# Nanobody variants at the PmgR interface

The target was PmgR from Enterobacteriaceae.

Target sequence: MWPFRRKYHYWLITFVTPTGGIRHVITRYRNKRLTLARILQAAIGEGLDTNCVVLPPSYLGKMTEAQANTEL

Starting nanobody, numbered sequentially along the chain: QWQLVESGGGLVQAGGSLRLSCTASGFFSGILAMGWYRQTAGNEREWVAFIFIDGALQYADSVKGRFTISRDNAKNTVYLQMNSLKPEDTAVYYCAARAIIRGRIISYWGQGTPVTVSS

Predicted structure:
């Protein structure tokens, strides 16, 4: 039996690179918290290095992966 | 003053193991993660493994299942256990500490410890 109905809290995190590039990352978590550690985890996973600026994150809502794939 | 002190590098045969250590000393405010990068000649540094203050772990795909990162909070020390080493793991390994300060990602670096894996 697969837990395919599990809902996650989705966040949009935006980074500005030292060269002025903009990187948008969508992440998901089992609780609504978006901590600085989770933001850093997202940056490392995207290969983003030192001196990136983190813009205020946007909460996208609680949804299933199927809903996220259709709506985000 | 802050300092990251690495140890444990060296020469090892393929299939062998090494354990790297990184001790943080001095004043470190806002550290969210500690871990390791590696660099081969002519290439950019690449991340290897990180342990976060909330206990989360991240591993690069190339080392998953072979490398294990751990932490001793009492000693401000992070360890990288490297098993089943391959010649491709040959690099200078850098300890890194990471923070976010006023919305900016900040990295602190050790001086590096060389690892050579011979075939």
């Amino acid at each position: 039996m697969w837990p395919f109905r599990r809902k996650y809290h989705y966040w949009l995190i935006t980074f500005v690179t030292p060269t002025g590039g903009i990187r948008h990352v969508i992440t998901r978590y089992r609780n609504k918290r978006l901590t600085l550690a989770r933001i850093l985890q997202a940056a490392i996973g995207e290969g983003l290095d030192t001196n990136c600026v983190v813009l205020p994150p946007s909460y996208l809502g609680k949804m299933t992966e199927a809903q996220a794939n259709t709506e985000l | 003053q802050w300092q990251l002190v690495e140890s444990g590098g060296g020469l090892v045969q393929a299939g062998g193991s090494l354990r790297l250590s990184c001790t943080a000393s001095g004043f470190f405010s806002g550290i969210l993660a500690m871990g390791w990068y590696r660099q081969t000649a002519g290439n950019e540094r690449e991340w290897v493994a990180f342990i976060f203050i909330d206990g989360a772990l991240q591993y690069a795909d190339s080392v998953k299942g072979r490398f294990t990162i751990s932490r001793d909070n009492a000693k401000n020390t992070v360890y990288l256990q490297m098993n089943s080493l391959k010649p491709e793991d040959t690099a200078v390994y850098y300890c890194a500490a990471r923070a976010i300060i006023r919305g900016r990602i900040i990295s602190y670096w050790g001086q590096g410890t060389p690892v050579t894996v011979s075939s």

All structures and outcomes described here were computed, and none was tested by experiment.

## CDR1 and CDR3 around target Leu40

The first variant, L32M/I106L, was compared with the starting nanobody as the reference. Leu32 in CDR1 had rested against target Leu36 and Leu40, while Ile106 in CDR3 had only grazed target Thr50 and Asn51. The pair underperformed in silico and was dropped. Both new residues kept the same neighbours, so the contacts neither explained the loss nor assigned it to either edit.

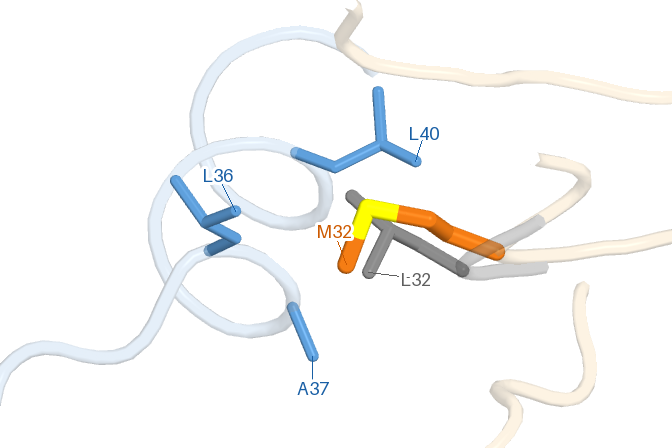
L32M, with the old side chain in gray, the new one in orange, and target Leu36, Ala37 and Leu40 in blue. Here and below, any dashes link polar atoms that lie close in one sampled model; the text counts only contacts that most of the models share.

I100L altered a CDR3 isoleucine that lay against Leu36, Ile39 and Leu40 of the target helix. The modelled interaction got weaker, and Ile100 stayed. Leucine kept those partners and added target Val54, while binder Ile105 reached Leu40. Since leucine and isoleucine differ only in branching, shape probably mattered more here than additional contact.

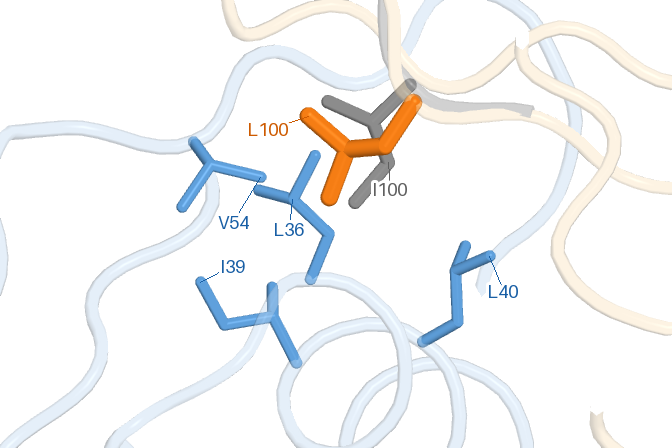
I100L among target Leu36, Ile39, Leu40 and Val54.

I100V shortened the same side chain, facing target Leu36, Ile39 and Leu40, by one carbon. This variant came out behind in the prediction and was set aside. Valine retained only Leu36, although binder Arg98 gained contact with target Ile44. It seemed too short to cover the hydrophobic patch.

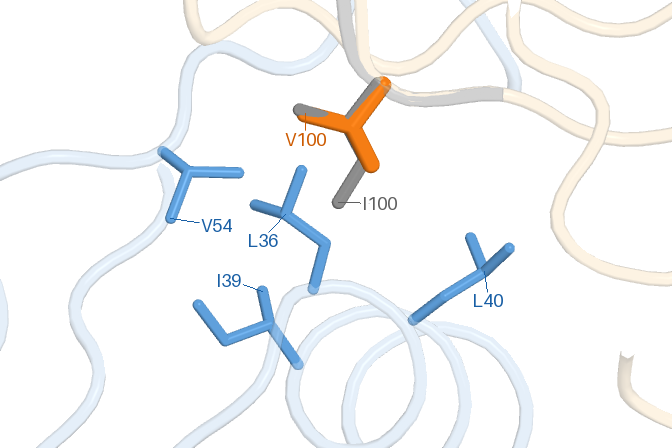
I100V beside target Leu36, Ile39, Leu40 and Val54.

A33D placed a negative charge in CDR1, where alanine had brushed target Leu40. The edit was predicted to be neutral and was not adopted. Aspartate remained just as peripheral, which may explain why its charge was tolerated. Elsewhere, binder Ile105 gained target Leu40 and binder Phe52 lost target Ile44.

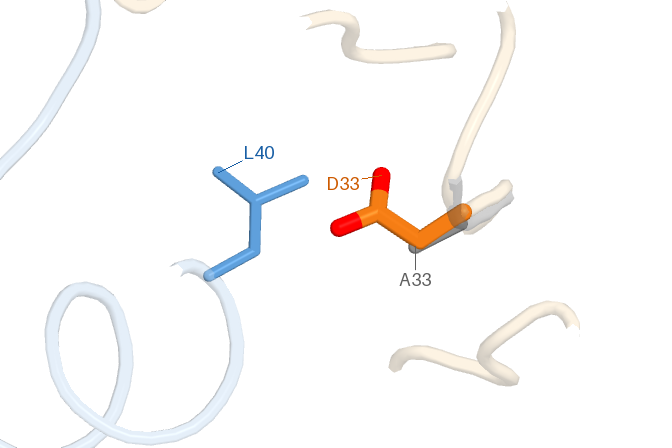
A33D near target Leu40.

R98L replaced a CDR3 arginine that leaned on target Leu40 and formed a salt bridge with target Asp49. The modelled interaction got stronger, and this variant became the reference. Leu98 touched target Leu40 and Ile44, while binder Ile105 and Ser107 settled against Leu40 and Thr50, respectively. Burying a charge beside hydrophobic residues is costly, and the salt bridge probably had not repaid that cost.

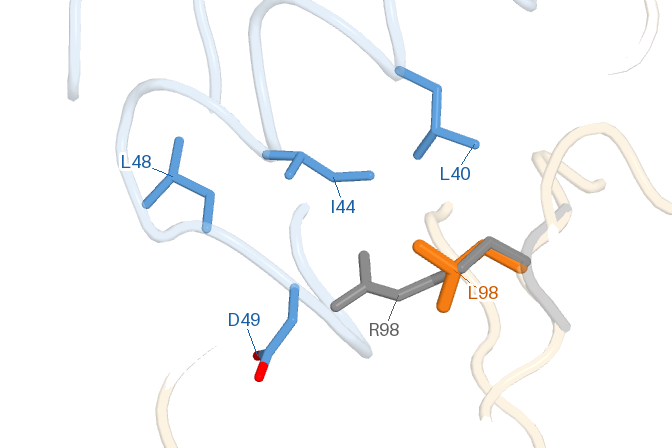
R98L with target Leu40, Ile44, Leu48 and Asp49.

I100V was then made with Leu98 in place, where Ile100 still spanned target Leu36, Ile39 and Leu40. It was predicted to be deleterious and was discarded. Valine held Leu36 and Leu40 this time but missed Ile39, again suggesting insufficient reach.

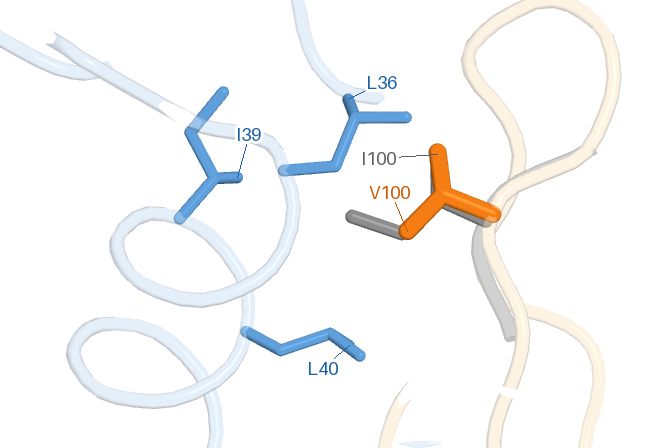
I100V facing target Leu36, Ile39 and Leu40.

L98V trimmed the leucine that bridged target Leu40 and Ile44. The variant drew level with the reference in silico, so Leu98 remained. Valine kept only Leu40. Binder Tyr37 gained a hydrogen bond to target Asp49, while binder Arg104 and Ser107 sat less closely against target Asn51 and Thr50. The earlier benefit of R98L therefore probably owed more to replacing arginine with a nonpolar residue than to reaching Ile44.

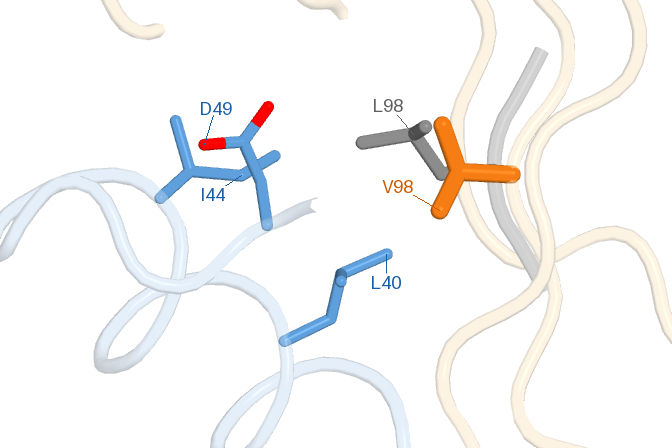
L98V with target Leu40, Ile44 and Asp49.

## CDR2 and the polar residues of the site

Q58L changed a CDR2 glutamine that lay against target Gln41 and hydrogen-bonded to its backbone. Predicted to be harmless but no improvement, it was not kept. Leucine touched target Gln41 and Ile44, and binder Tyr37 gained contact and a hydrogen bond with target Asp49. These gains may have offset the loss of the bonds from binder Gln58 and Asp54 to Gln41, and looser contact between binder Ser107 and target Thr50.

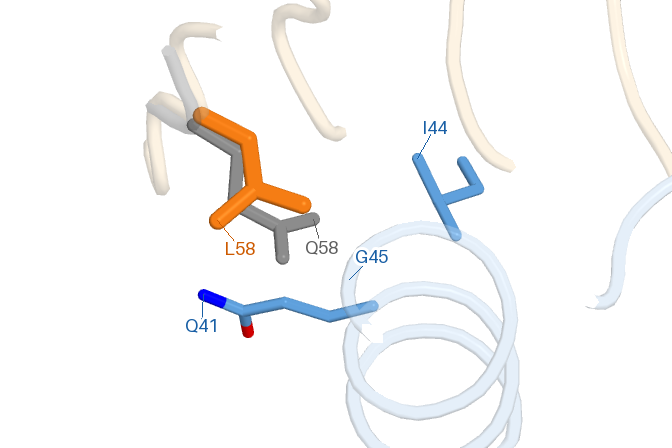
Q58L beside target Gln41, Ile44 and Gly45.

A56V enlarged a CDR2 alanine that had scarcely reached target Gln41. The variant outperformed the reference in silico and replaced it, carrying R98L along. Valine sat against Gln41 with no other contacts changing, so its extra methyl groups probably filled a small gap. Even a polar residue such as glutamine offers methylene groups for nonpolar contact.

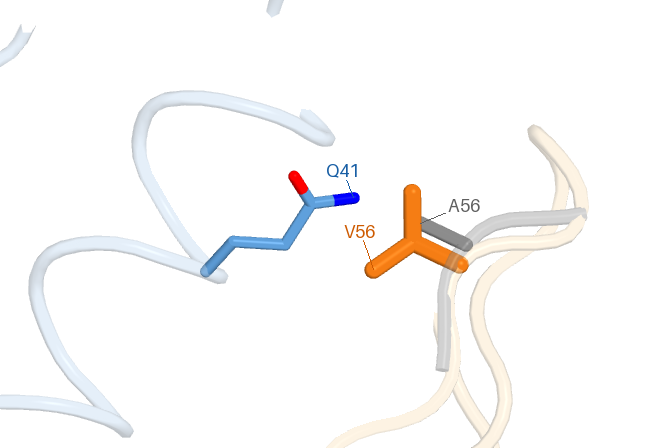
A56V next to target Gln41.

R104E reversed the charge of a CDR3 residue that rested on target Asn51 and hydrogen-bonded to it. The modelled interaction was essentially unchanged, and Arg104 stayed. Glutamate kept the contact without the bond, and binder Ser107 lost its bond to target Thr50. A positive charge appeared unnecessary here.

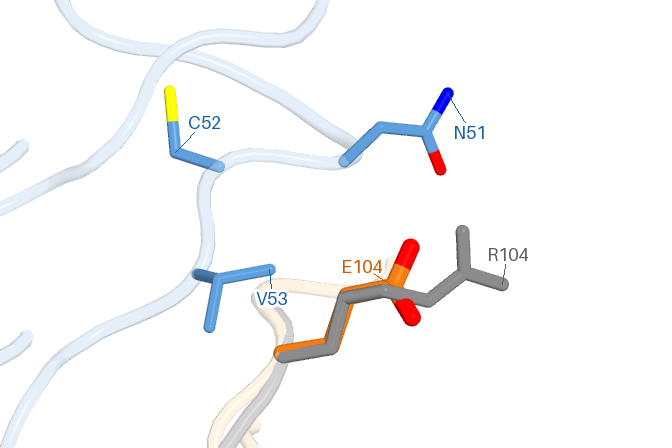
R104E alongside target Asn51, Cys52 and Val53.

D54E lengthened the CDR2 aspartate that hydrogen-bonded to target Gln41. The edit was predicted to be harmful and was rejected. Glutamate also bonded to Gln41, so the contacts offered no explanation, although a longer, more flexible side chain may have cost more to hold in place.

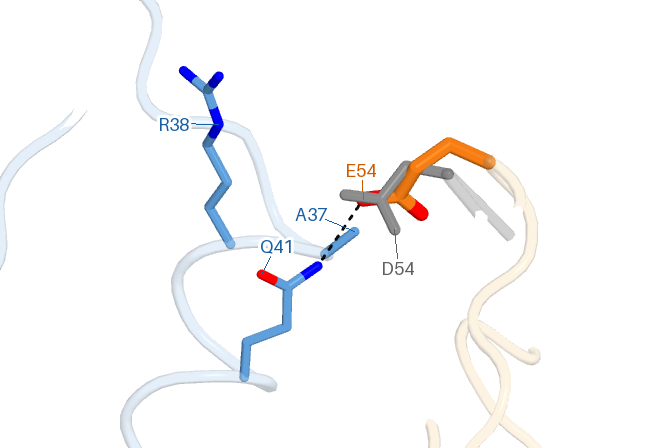
D54E near target Ala37, Arg38 and Gln41.

Q58P put proline where glutamine had touched target Gln41 and bonded to its backbone. It came out even in the prediction, leaving the reference as it was. Proline made no lasting contact with PmgR, while binder Phe52 picked up target Ala37. Together with Q58L, this suggested that position 58 contributed little.

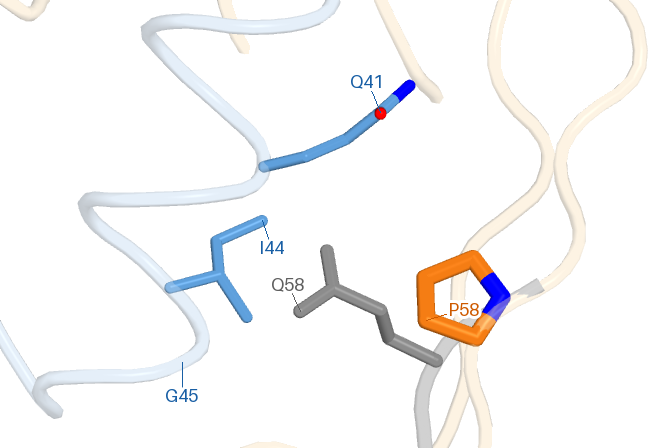
Q58P with target Gln41, Ile44 and Gly45.

F52L removed a CDR2 aromatic ring that covered target Leu40, Gln41 and Ile44. The modelled interaction weakened, and Phe52 was retained. Leucine touched target Ala37 and Gln41 instead, and binder Asp54 and Val56 lost their hold on Gln41. New contacts from binder Trp47 to target Gly45 and from binder Gln58 to target Ile44 did not compensate. The broad ring probably both covered the helix and helped position its neighbours.

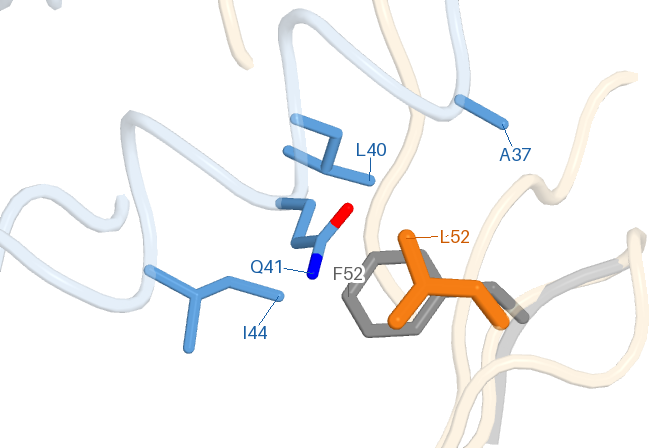
F52L against target Ala37, Leu40, Gln41 and Ile44.

## The target strand and its neighbouring helix

G103A/S107G combined edits in CDR3, where Gly103 shared a backbone hydrogen bond with target Val54 and Ser107 bonded to target Thr50. The pair came out ahead in the prediction and joined A56V and R98L in the reference. Ala103 preserved the backbone bond, Gly107 only skimmed Thr50, and binder framework residue Arg45 formed a salt bridge with target Asp49. Alanine may have stiffened the loop, or glycine may have let it settle differently, but neither edit was tested alone.

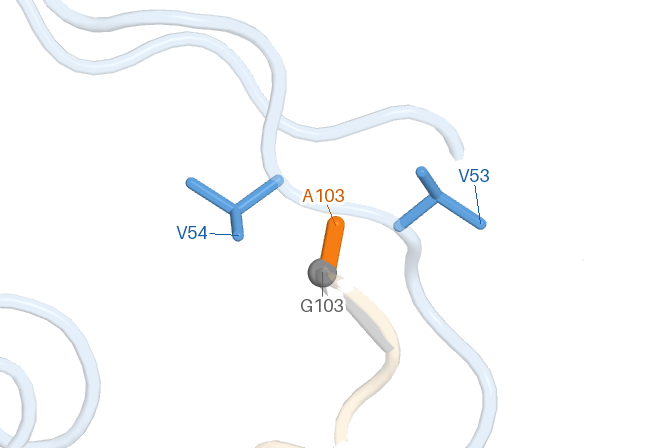
G103A beside target Val53 and Val54.

I100W introduced an indole ring where isoleucine met target Leu36, Ile39 and Leu40. The variant fell far behind in the prediction and was dropped. Tryptophan kept Leu36 and Ile39 but exchanged Leu40 for target Val54, while binder Phe52 gained target Ile44. With the leucine and valine results, this pointed to a site closely matched to isoleucine in size and shape.

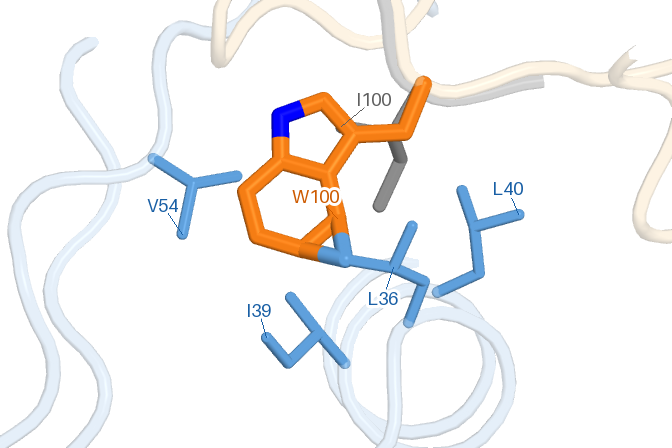
I100W among target Leu36, Ile39, Leu40 and Val54.

R104G/G107N replaced an arginine that lay on target Asn51 and bonded to its backbone, and a glycine at the fringe of target Thr50. The modelled interaction got much weaker, so neither edit was kept. Gly104 hardly reached target Cys52. Binder Asn107 and Tyr37 hydrogen-bonded to target Asp49, and binder Phe52 gained target Ile44, but the Arg45 salt bridge disappeared. Binder Ile105 traded contact with Thr50 for Asp49 and lost its backbone bond to Asn51. Disturbed pairing with the target strand was a plausible cause, though either edit could have been responsible.

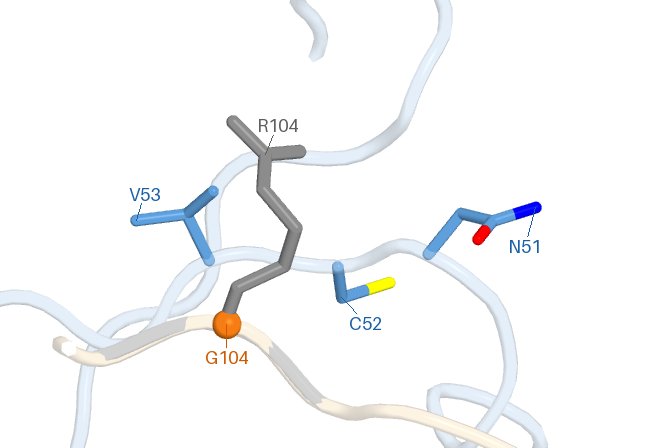
R104G alongside target Asn51, Cys52 and Val53.

I106T put a smaller, polar residue where isoleucine had made only glancing contact with target Thr50. It was predicted to be neutral and was not carried forward. Threonine was similarly remote, suggesting that this side chain lay largely outside the interface.

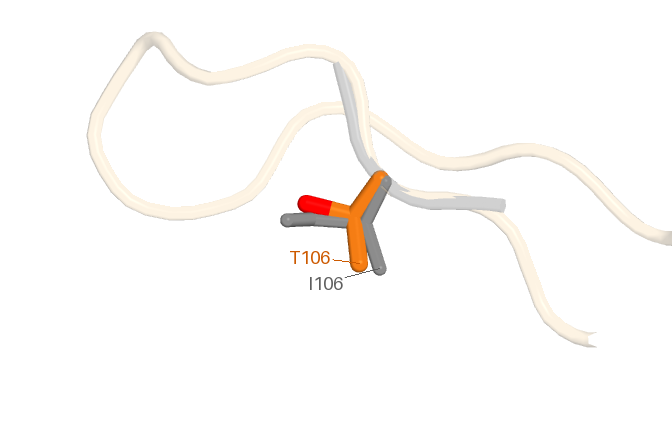
I106T, with no target residue close enough to be drawn.

A33G/Q58L changed both the alanine at the edge of target Leu40 and the glutamine that touched and bonded to target Gln41. The variant matched the reference in silico without replacing it. Gly33 stayed marginal, Leu58 lost the bond but touched Gln41 and target Ile44, and binder Phe52 also reached Ile44. This agreed with the tolerance seen earlier at both positions.

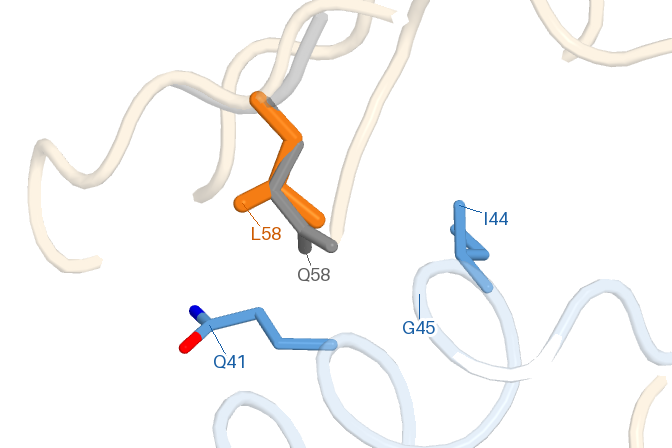
Q58L near target Gln41, Ile44 and Gly45.

I105Q substituted glutamine for a CDR3 isoleucine that nestled against target Phe15, Leu40 and Thr50 while its backbone paired with target Asn51 and Cys52. The edit was predicted to be strongly deleterious and was rejected. The variant could not be placed reliably on PmgR, so its contacts were unknown. A polar amide probably suited this largely hydrophobic site poorly.

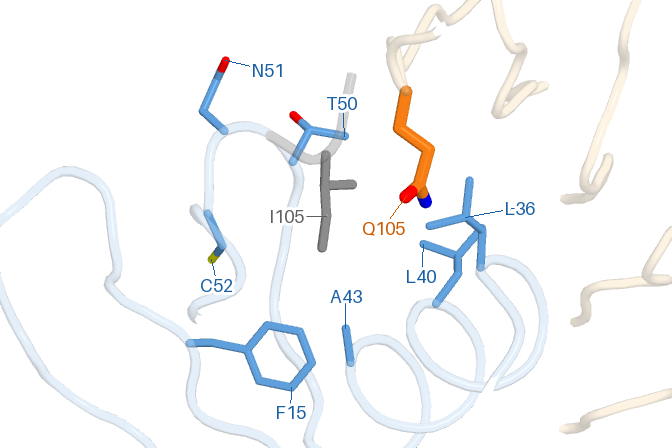
I105Q laid onto the reference pose, with target Phe15, Leu36, Leu40, Ala43, Thr50, Asn51 and Cys52.

## The interface as a whole

The best design carried A56V/R98L/G103A/S107G. It far outperformed the starting nanobody in silico, and its interface was predicted with confidence.

Final sequence: QWQLVESGGGLVQAGGSLRLSCTASGFFSGILAMGWYRQTAGNEREWVAFIFIDGVLQYADSVKGRFTISRDNAKNTVYLQMNSLKPEDTAVYYCAALAIIRARIIGYWGQGTPVTVSS

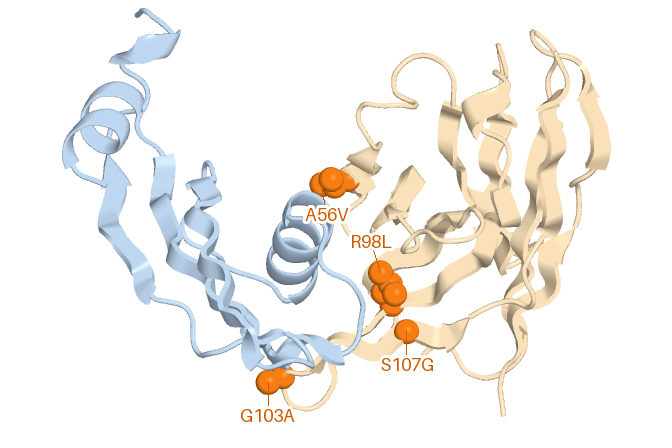
The final complex, with PmgR in pale blue, the nanobody in pale orange, and side chains that differ from the start as orange spheres.

The predictions favored a closely fitted hydrophobic surface against the target helix at Leu36, Ile39, Leu40 and Ile44. On the binder, that meant isoleucine at 100, leucine or valine at 98 and phenylalanine at 52. Binder Leu32, Trp47 and Phe50 also lined the helix, but their individual contributions were not tested. Around target Gln41, the preferred binder residues were valine at 56 and the short, hydrogen-bonding aspartate at 54.

Along the target strand, the predictions favored backbone pairing through binder positions 103 and 105, with Ile105 as a hydrophobic anchor. Binder Ala103 and Gly107 were favored as a pair, accompanied by a salt bridge from binder Arg45 to target Asp49. Binder positions 33 and 58 were permissive, 104 accepted glutamate and 106 accepted threonine. The choices to avoid were arginine at 98, a change of size or branching at 100, leucine at 52, glutamate at 54, glutamine at 105, and the combinations L32M/I106L and R104G/G107N.